The target is an Xcc1710-like domain-containing protein from Betaproteobacteria: MKLHEQRVAHLNTVTGYGPGYIEINGARHAGNLIVVAAAVQSWAVAGFESLQRQDFDPVLSHEPEVVLLGTGLRHRLVHPALTASLARAGVALEAMDTRAACRTYNILVSDGRRVAGALLQEVAGS

The starting binder is a 66-residue minibinder: DYRAYYARIFRRLFEESDDPAVVGESFRNYVRIMRPRFRRAGSEADLAAFTSFMYRLFLEYRRRNR

Predicted starting complex, target first:
């Protein structure tokens, strides 16, 4: 039993990406995903065009200060109401293409920021 | 010293990328996301200093990879 151990967990960082996968700490993940410093989770969303506020509930459970939305192969603009809704919860939503989100996530997590990557795959259905 | 810490992080990014546009994009995204947070904390001068420092590192990277 590890009581009172204050080990810094290995940071989850993106170590690679391609069509249909994102590699976290050397392990490939297919499908859309949520990544934070301490966890990697599947993100059960239908795709970018149907994103709603509640799709971010599993992301916000990690209490991030900023969410990086990887919008797939190209940067796609989220509806301003979605951005405003997260801002009312004290969370910045920053949309960019998924590869840019992966790189920006790595910088912010290494900076010690409470960042979550909400990442859509670059393939159809994202 | 925050400058030494960030220099190590960004130097690794610079060394892993052959495309100056990708490095520049990553830098611009970081600054865009962090500027409001530095302003709220009253640390805007620190962000300006960091931005200037990172720009000089980017120029050094480009020089090495000519």
């Amino acid at each position: 039993m590890k009581l009172h151990e204050q080990r810094v967990a290995h940071l989850n960082t993106v170590t690679g990406y391609g069509p249909g996968y994102i590699e976290i700490n050397g392990a490939r993940h297919a499908g859309n995903l949520i990544v934070v410093a301490a966890a990697v989770q599947s993100w059960a969303v239908a795709g970018f065009e149907s994103l709603q506020r509640q799709d971010f509930d599993p992301v916000l459970s990690h209490e991030p200060e900023v969410v990086l939305l990887g919008t797939g192969l190209r940067h796609r603009l989220v509806h301003p109401a979605l951005t405003a809704s997260l801002a009312r919860a004290g969370v910045a939503l920053e949309a960019m293409d998924t590869r840019a989100a992966c790189r920006t996530y790595n910088i912010l997590v290494s900076d010690g920021r409470r960042v979550a990557g909400a990442l859509l795959q670059e393939v159809a259905g994202s | 010293d925050y400058r030494a810490y960030y220099a190590r992080i960004f130097r690794r990014l610079f060394e892993e990328s052959d495309d100056p546009a990708v490095v520049g994009e990553s830098f611009r995204n970081y600054v865009r996301i962090m500027r409001p947070r530095f302003r709220r904390a009253g640390s805007e001068a620190d962000l300006a200093a960091f931005t200037s420092f990172m720009y000089r590192l980017f120029l050094e990277y480009r020089r090495r990879n000519r």

The target site combines a helical surface (A100, R103, T104, N106, I107, L108, S110, D111), strand residues (V66, L68, A92, L93, E94, M96) and loop residues (E65, G90, D97, R113). The binder meets it with its first two helices. Below, residues numbered 65 or higher are the target's, and the rest are the binder's.

All structures and binding outcomes here are computed predictions, not laboratory measurements. Each variant is built on and compared with the baseline, the best design up to that point.

## Position 9

Problem: What does I9→R, in the binder's first helix, do to the complex?

Solution: It is predicted to destabilize the complex severely. I9 rests against the target's S110, while the arginine variant has no reliable placement. A long, charged side chain probably fits poorly where a compact hydrocarbon sat. The starting design remains the baseline.

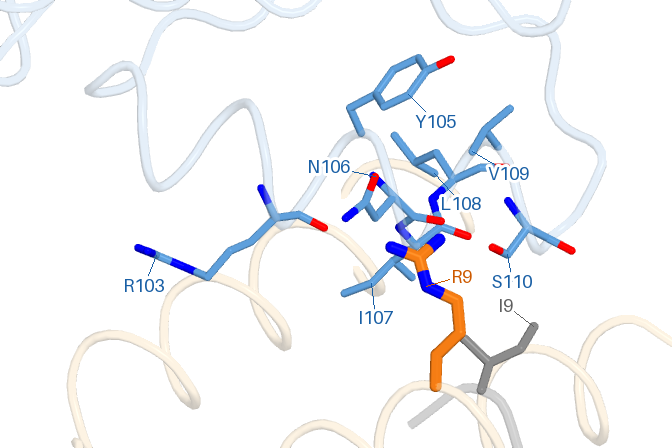
I9→R overlaid on the earlier pose near target I107 and S110, with the old side chain gray, the new one orange and target residues blue. Only one of the repeated predictions is pictured each time, with dashes for its possible hydrogen bonds; the text follows the consensus of the predictions, so the two can differ.

## Position 36

Problem: How does P36→R, in the second helix, compare?

Solution: The variant is a better predicted binder and becomes the baseline. Proline makes no lasting target contact, whereas arginine forms a salt bridge with the target's E94. The added charge pair is a likely reason, and removing proline may also favor the helix. Elsewhere, I9 gains packing on D111 and M34 loses it on L108.

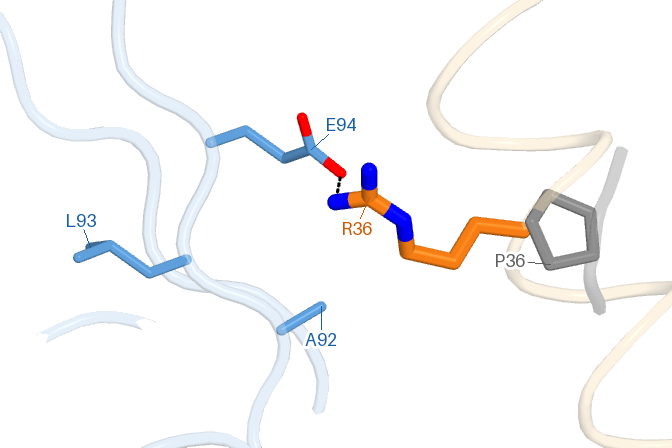
P36→R beside target A92, L93 and E94.

## Position 33

Problem: What follows from I33→N in the second helix?

Solution: A much poorer predicted binder results, and the swap is dropped. I33 lies against the target's E94 and L108; with asparagine, the model cannot settle on a pose. A polar amide is probably a poor substitute for hydrocarbon against leucine.

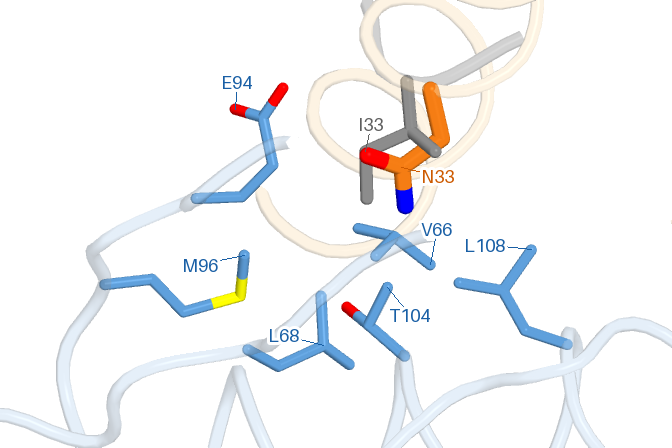
I33→N overlaid on the earlier pose near target V66, E94 and L108.

## Positions 29 and 40

Problem: How does N29→V/R40→K, both in the second helix, fare?

Solution: The pair is predicted to destabilize the complex and is not kept. V29 retains the packing on the target's M96 and adds E94, but K40 loses arginine's hydrogen bond to the G90 backbone. The binder also shifts: E16 replaces E25 as the salt-bridge partner of R103, V22 moves from R103 to A100, and I9 from D111 to I107. Neither swap can be blamed alone.

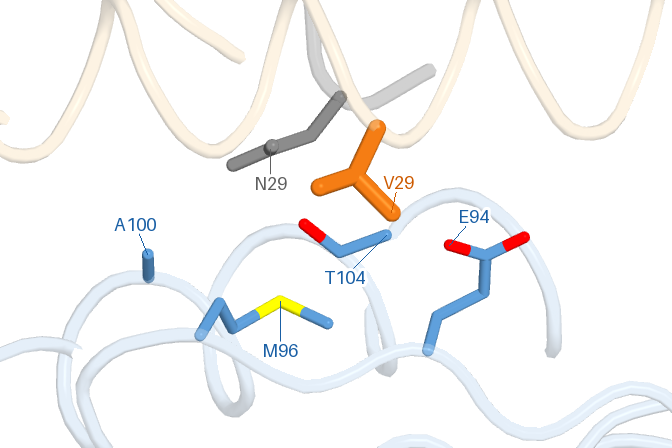
N29→V near target E94, M96, A100 and T104.

## Positions 5 and 40

Problem: What happens when R40→K accompanies a first-helix swap, in Y5→R/R40→K?

Solution: This combination is predicted to stabilize the complex, and both swaps enter the baseline. Y5 packs on and hydrogen-bonds to the target's D111. R5 forms a salt bridge with D111 and a hydrogen bond to its backbone, despite approaching the positive R113. Here K40 keeps the bond to G90. The new charge pair is a plausible benefit, though its contribution is not isolated.

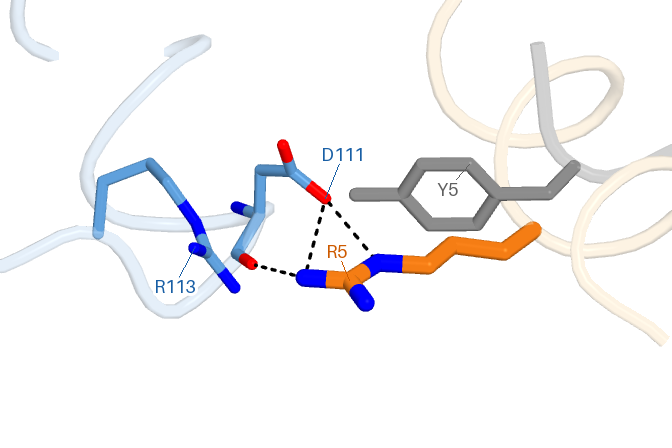
Y5→R beside target D111 and R113.

## Positions 30 and 33

Problem: What is the effect of Y30→E/I33→V in the second helix?

Solution: Predicted binding falls sharply, so the baseline stands. Y30 covers the target's I107 and L108 and hydrogen-bonds to D111, while I33 also touches L108. The variant has no dependable pose. Both swaps remove hydrophobic surface, and glutamate may also repel D111.

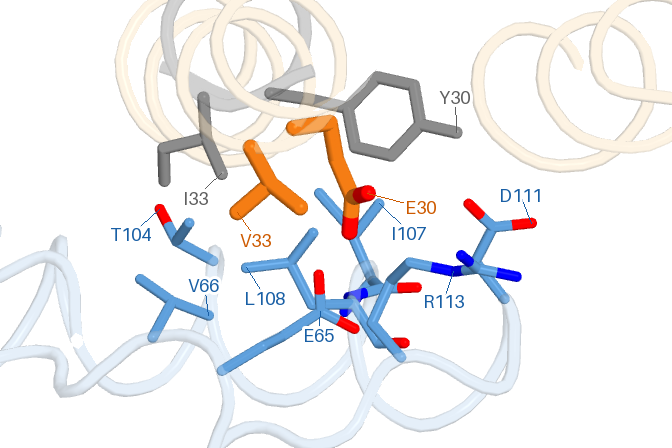
Y30→E/I33→V overlaid on the earlier pose near target I107, L108 and D111.

## Positions 5 and 32

Problem: How does R5→E/R32→A, one swap in each contacting helix, perform?

Solution: It is a far poorer predicted binder and is set aside. R5 and R32 form salt bridges with the target's D111 and E94, respectively, and no trustworthy pose emerges without them. Alanine cannot pair with an acid and glutamate would repel one, so either swap could contribute.

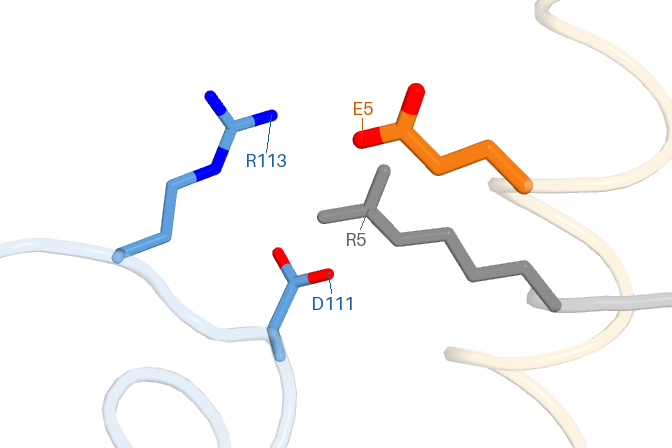
R5→E near target D111 and R113.

## Positions 12 and 34

Problem: What comes of R12→K/M34→Y, in the first and second helices?

Solution: The swaps are predicted to destabilize the complex greatly, and neither is retained. K12 keeps the hydrogen bond to the target's S110 but loses arginine's packing there. M34 packs on R113, whereas Y34 only grazes R113 and D111. F38 gains packing on R113 as R37 loses it, and I9 leaves D111. The rigid ring may disturb this corner, but the lysine could also matter.

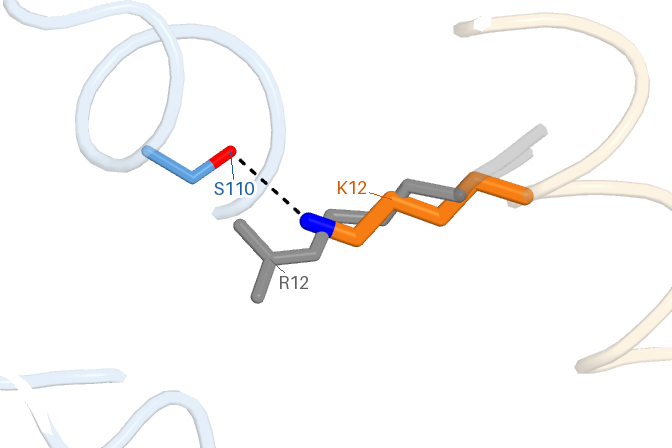
R12→K beside target S110.

## Positions 5 and 25

Problem: How does the complex respond to R5→I/E25→K, again spanning both helices?

Solution: The variant is a much poorer predicted binder, leaving the baseline unchanged. Its placement is uncertain. Isoleucine cannot reproduce R5's salt bridge with the target's D111. E25 sits near the acidic D97, which might suit lysine, but it also pairs with R103, which lysine would likely repel.

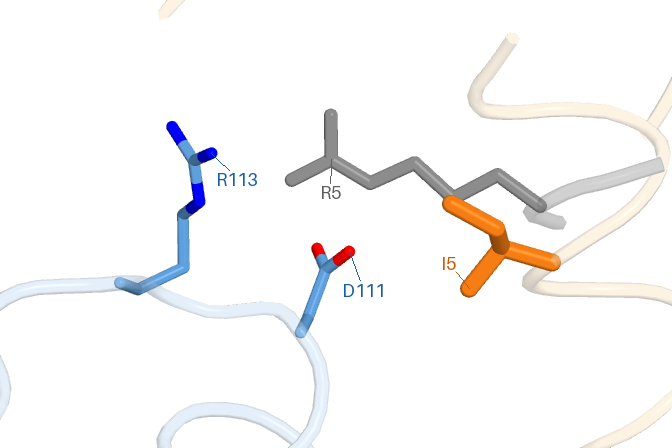
R5→I overlaid on the earlier pose near target D111 and R113.

## Positions 6 and 29

Problem: What does Y6→E/N29→D, in the first and second helices, do?

Solution: A large destabilization is predicted, and the pair is discarded. In this baseline Y6 has no persistent target contact, while N29 packs on the target's M96. The variant yields no reliable pose. Added negative charge may be unwelcome near the site's acids, or losing tyrosine may weaken the binder's own packing.

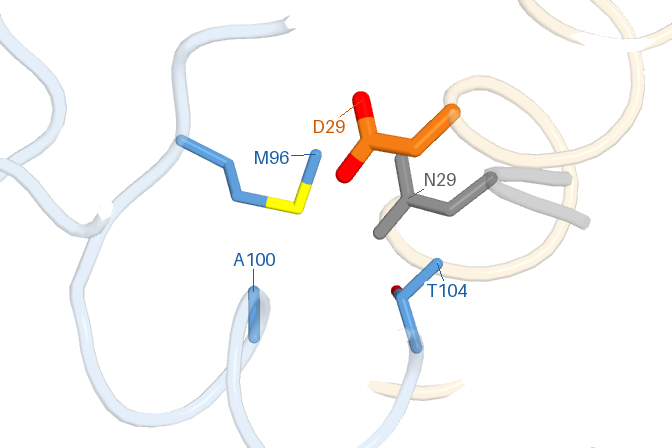
N29→D near target M96, A100 and T104.

## Positions 12 and 32

Problem: Where does R12→M/R32→Q, replacing an arginine in each helix, leave the design?

Solution: It is a poorer predicted binder and is not adopted. M12 packs on the target's I107 and S110 but gives up the hydrogen bond to S110. Q32 loses the E94 salt bridge and finds no steady replacement. The extra packing apparently does not make up for the polar contacts lost.

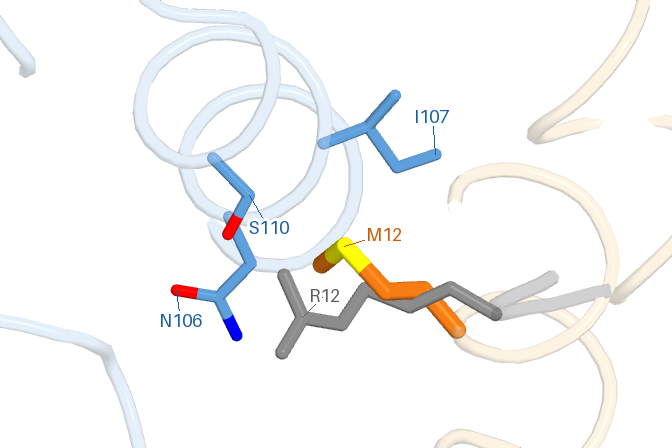
R12→M near target N106, I107 and S110.

## Positions 32 and 36

Problem: How does R32→K/R36→H, a turn apart in the second helix, compare?

Solution: This pair is predicted to destabilize the complex, so both arginines stay. K32 preserves the salt bridge with the target's E94 and packs on it too. H36 loses its bridge and merely brushes A92. The shorter, mostly neutral histidine is the likelier cause, consistent with the earlier gain from P36→R alone.

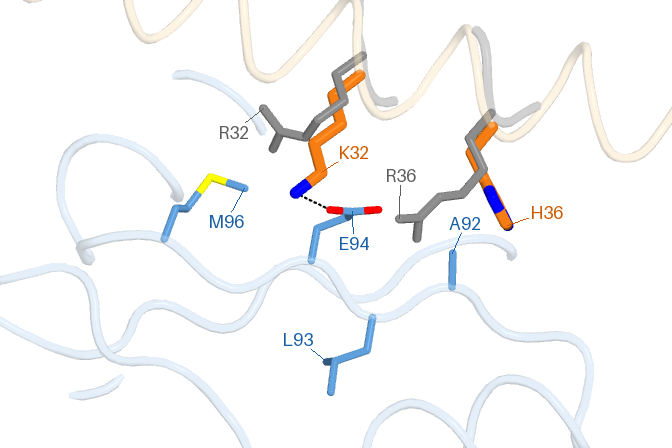
R32→K/R36→H near target A92, E94 and M96.

## Position 26

Problem: What is the result of S26→I in the second helix?

Solution: Predicted binding weakens, and serine is kept. S26 only skims the target's R103 and I107. Isoleucine packs on R103, but the E25–R103 salt bridge disappears. The added bulk probably disturbs that pairing, costing more than the new contact supplies.

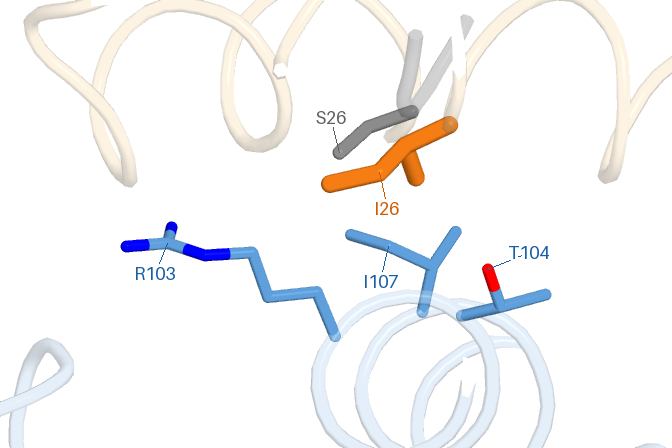
S26→I near target R103, T104 and I107.

## Positions 22 and 29

Problem: How does V22→I/N29→D, both in the second helix, turn out?

Solution: The variant is a far poorer predicted binder and is not carried forward. I22 packs on the target's R103 as valine does. D29 loses the packing on M96, making only glancing contact with M96, A100 and T104. S26 gains a hydrogen bond to R103, and R37 moves its packing from R113 to E65. Both variants with D29 fare badly, suggesting that an acid suits this largely nonpolar spot poorly, though neither tests it alone.

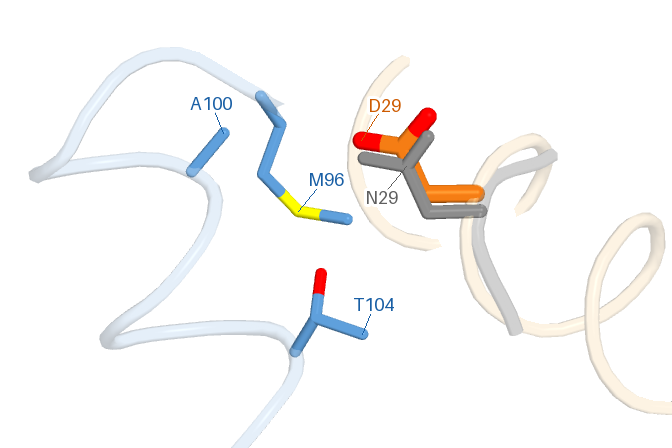
N29→D beside target M96, A100 and T104.

## Position 30

Problem: What does Y30→I do in the second helix?

Solution: It is predicted to destabilize the complex markedly, and tyrosine stays. I30 still packs on the target's I107 and L108 and adds T104, but cannot hydrogen-bond to D111. Y6 picks up a bond to D111, while I9 gains packing on I107 and L13 loses it. Hydrophobicity alone seems insufficient: tyrosine offers both a broad ring and a hydroxyl that reaches the acid.

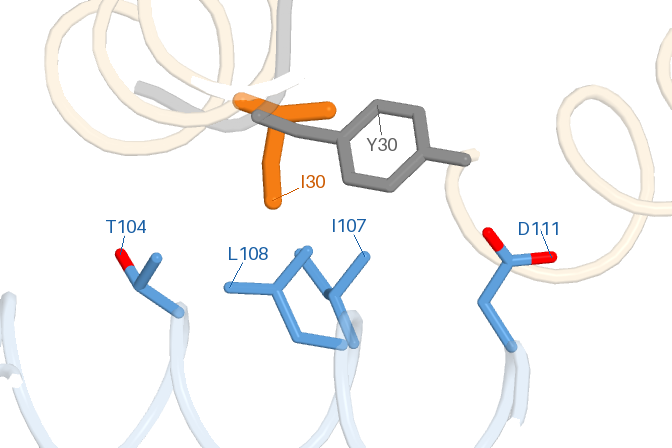
Y30→I near target T104, I107, L108 and D111.

## Positions 5 and 26

Problem: What follows from R5→W/S26→Q, in the first and second helices?

Solution: A much poorer predicted binder emerges, and the baseline holds. No convincing pose is found. Tryptophan cannot supply R5's salt bridge with the target's D111, and glutamine adds bulk where serine sits lightly against R103 and I107. Either change could be responsible.

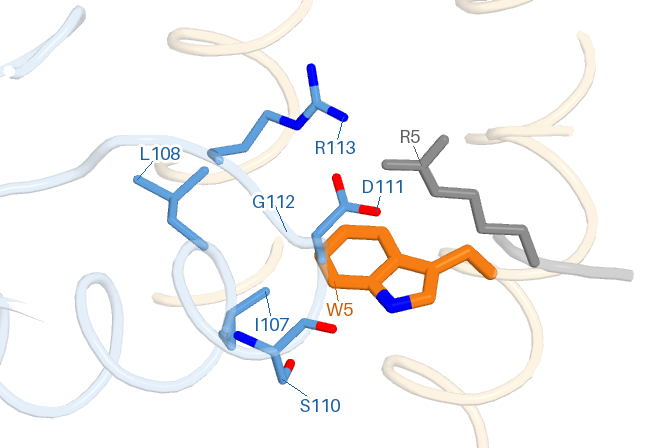
R5→W overlaid on the earlier pose near target S110, D111 and R113.

## Positions 13 and 52

Problem: How does L13→I/S52→R, in the first and third helices, fare?

Solution: The pair is predicted to stabilize the complex and becomes the baseline. I13 packs on the target's I107, as leucine does, and neither residue at position 52 makes steady contact with the target. The contacts do not explain the gain.

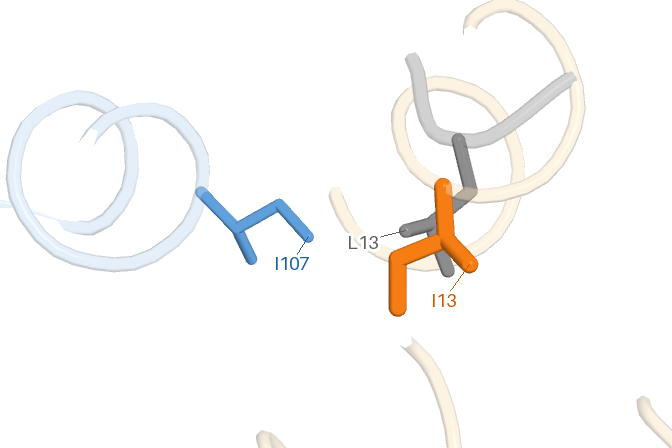
L13→I beside target I107.

## The resulting design

The best design carries Y5→R/L13→I/P36→R/R40→K/S52→R. It is a far better predicted binder than the start, with a confidently modelled interface.

Its sequence is: DYRARYARIFRRIFEESDDPAVVGESFRNYVRIMRRRFRKAGSEADLAAFTRFMYRLFLEYRRRNR

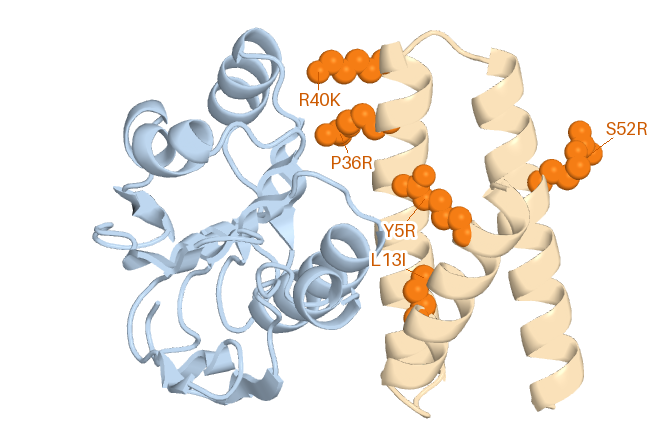
The whole final complex, with the target pale blue, the binder pale orange and side chains that differ from the start as orange spheres.

## What this target wants

The predictions favor a hydrophobic center on the target's I107 and L108, supplied by the binder's Y30, I33 and an aliphatic residue at 13. Tyrosine at 30 also reaches D111. Nearby, they favor compact side chains: isoleucine at 9, valine at 22, a small serine at 26 and neutral asparagine at 29 against M96.

Around this center, they favor matched charges. Binder R5 pairs with target D111, R32 and R36 with E94, R37 with E65, and E25 with R103. R12 rests on S110, and K40 bonds to the G90 backbone.

The clearest changes to avoid, each tested alone, are arginine at 9, asparagine at 33, and isoleucine at 26 or 30. Paired swaps also argue, less directly, against an acid at 29 or 30, tyrosine at 34, and giving up the positive charge at 5, 32 or 36. Extra packing does not by itself improve predicted binding when a salt bridge or hydrogen bond is lost along with it.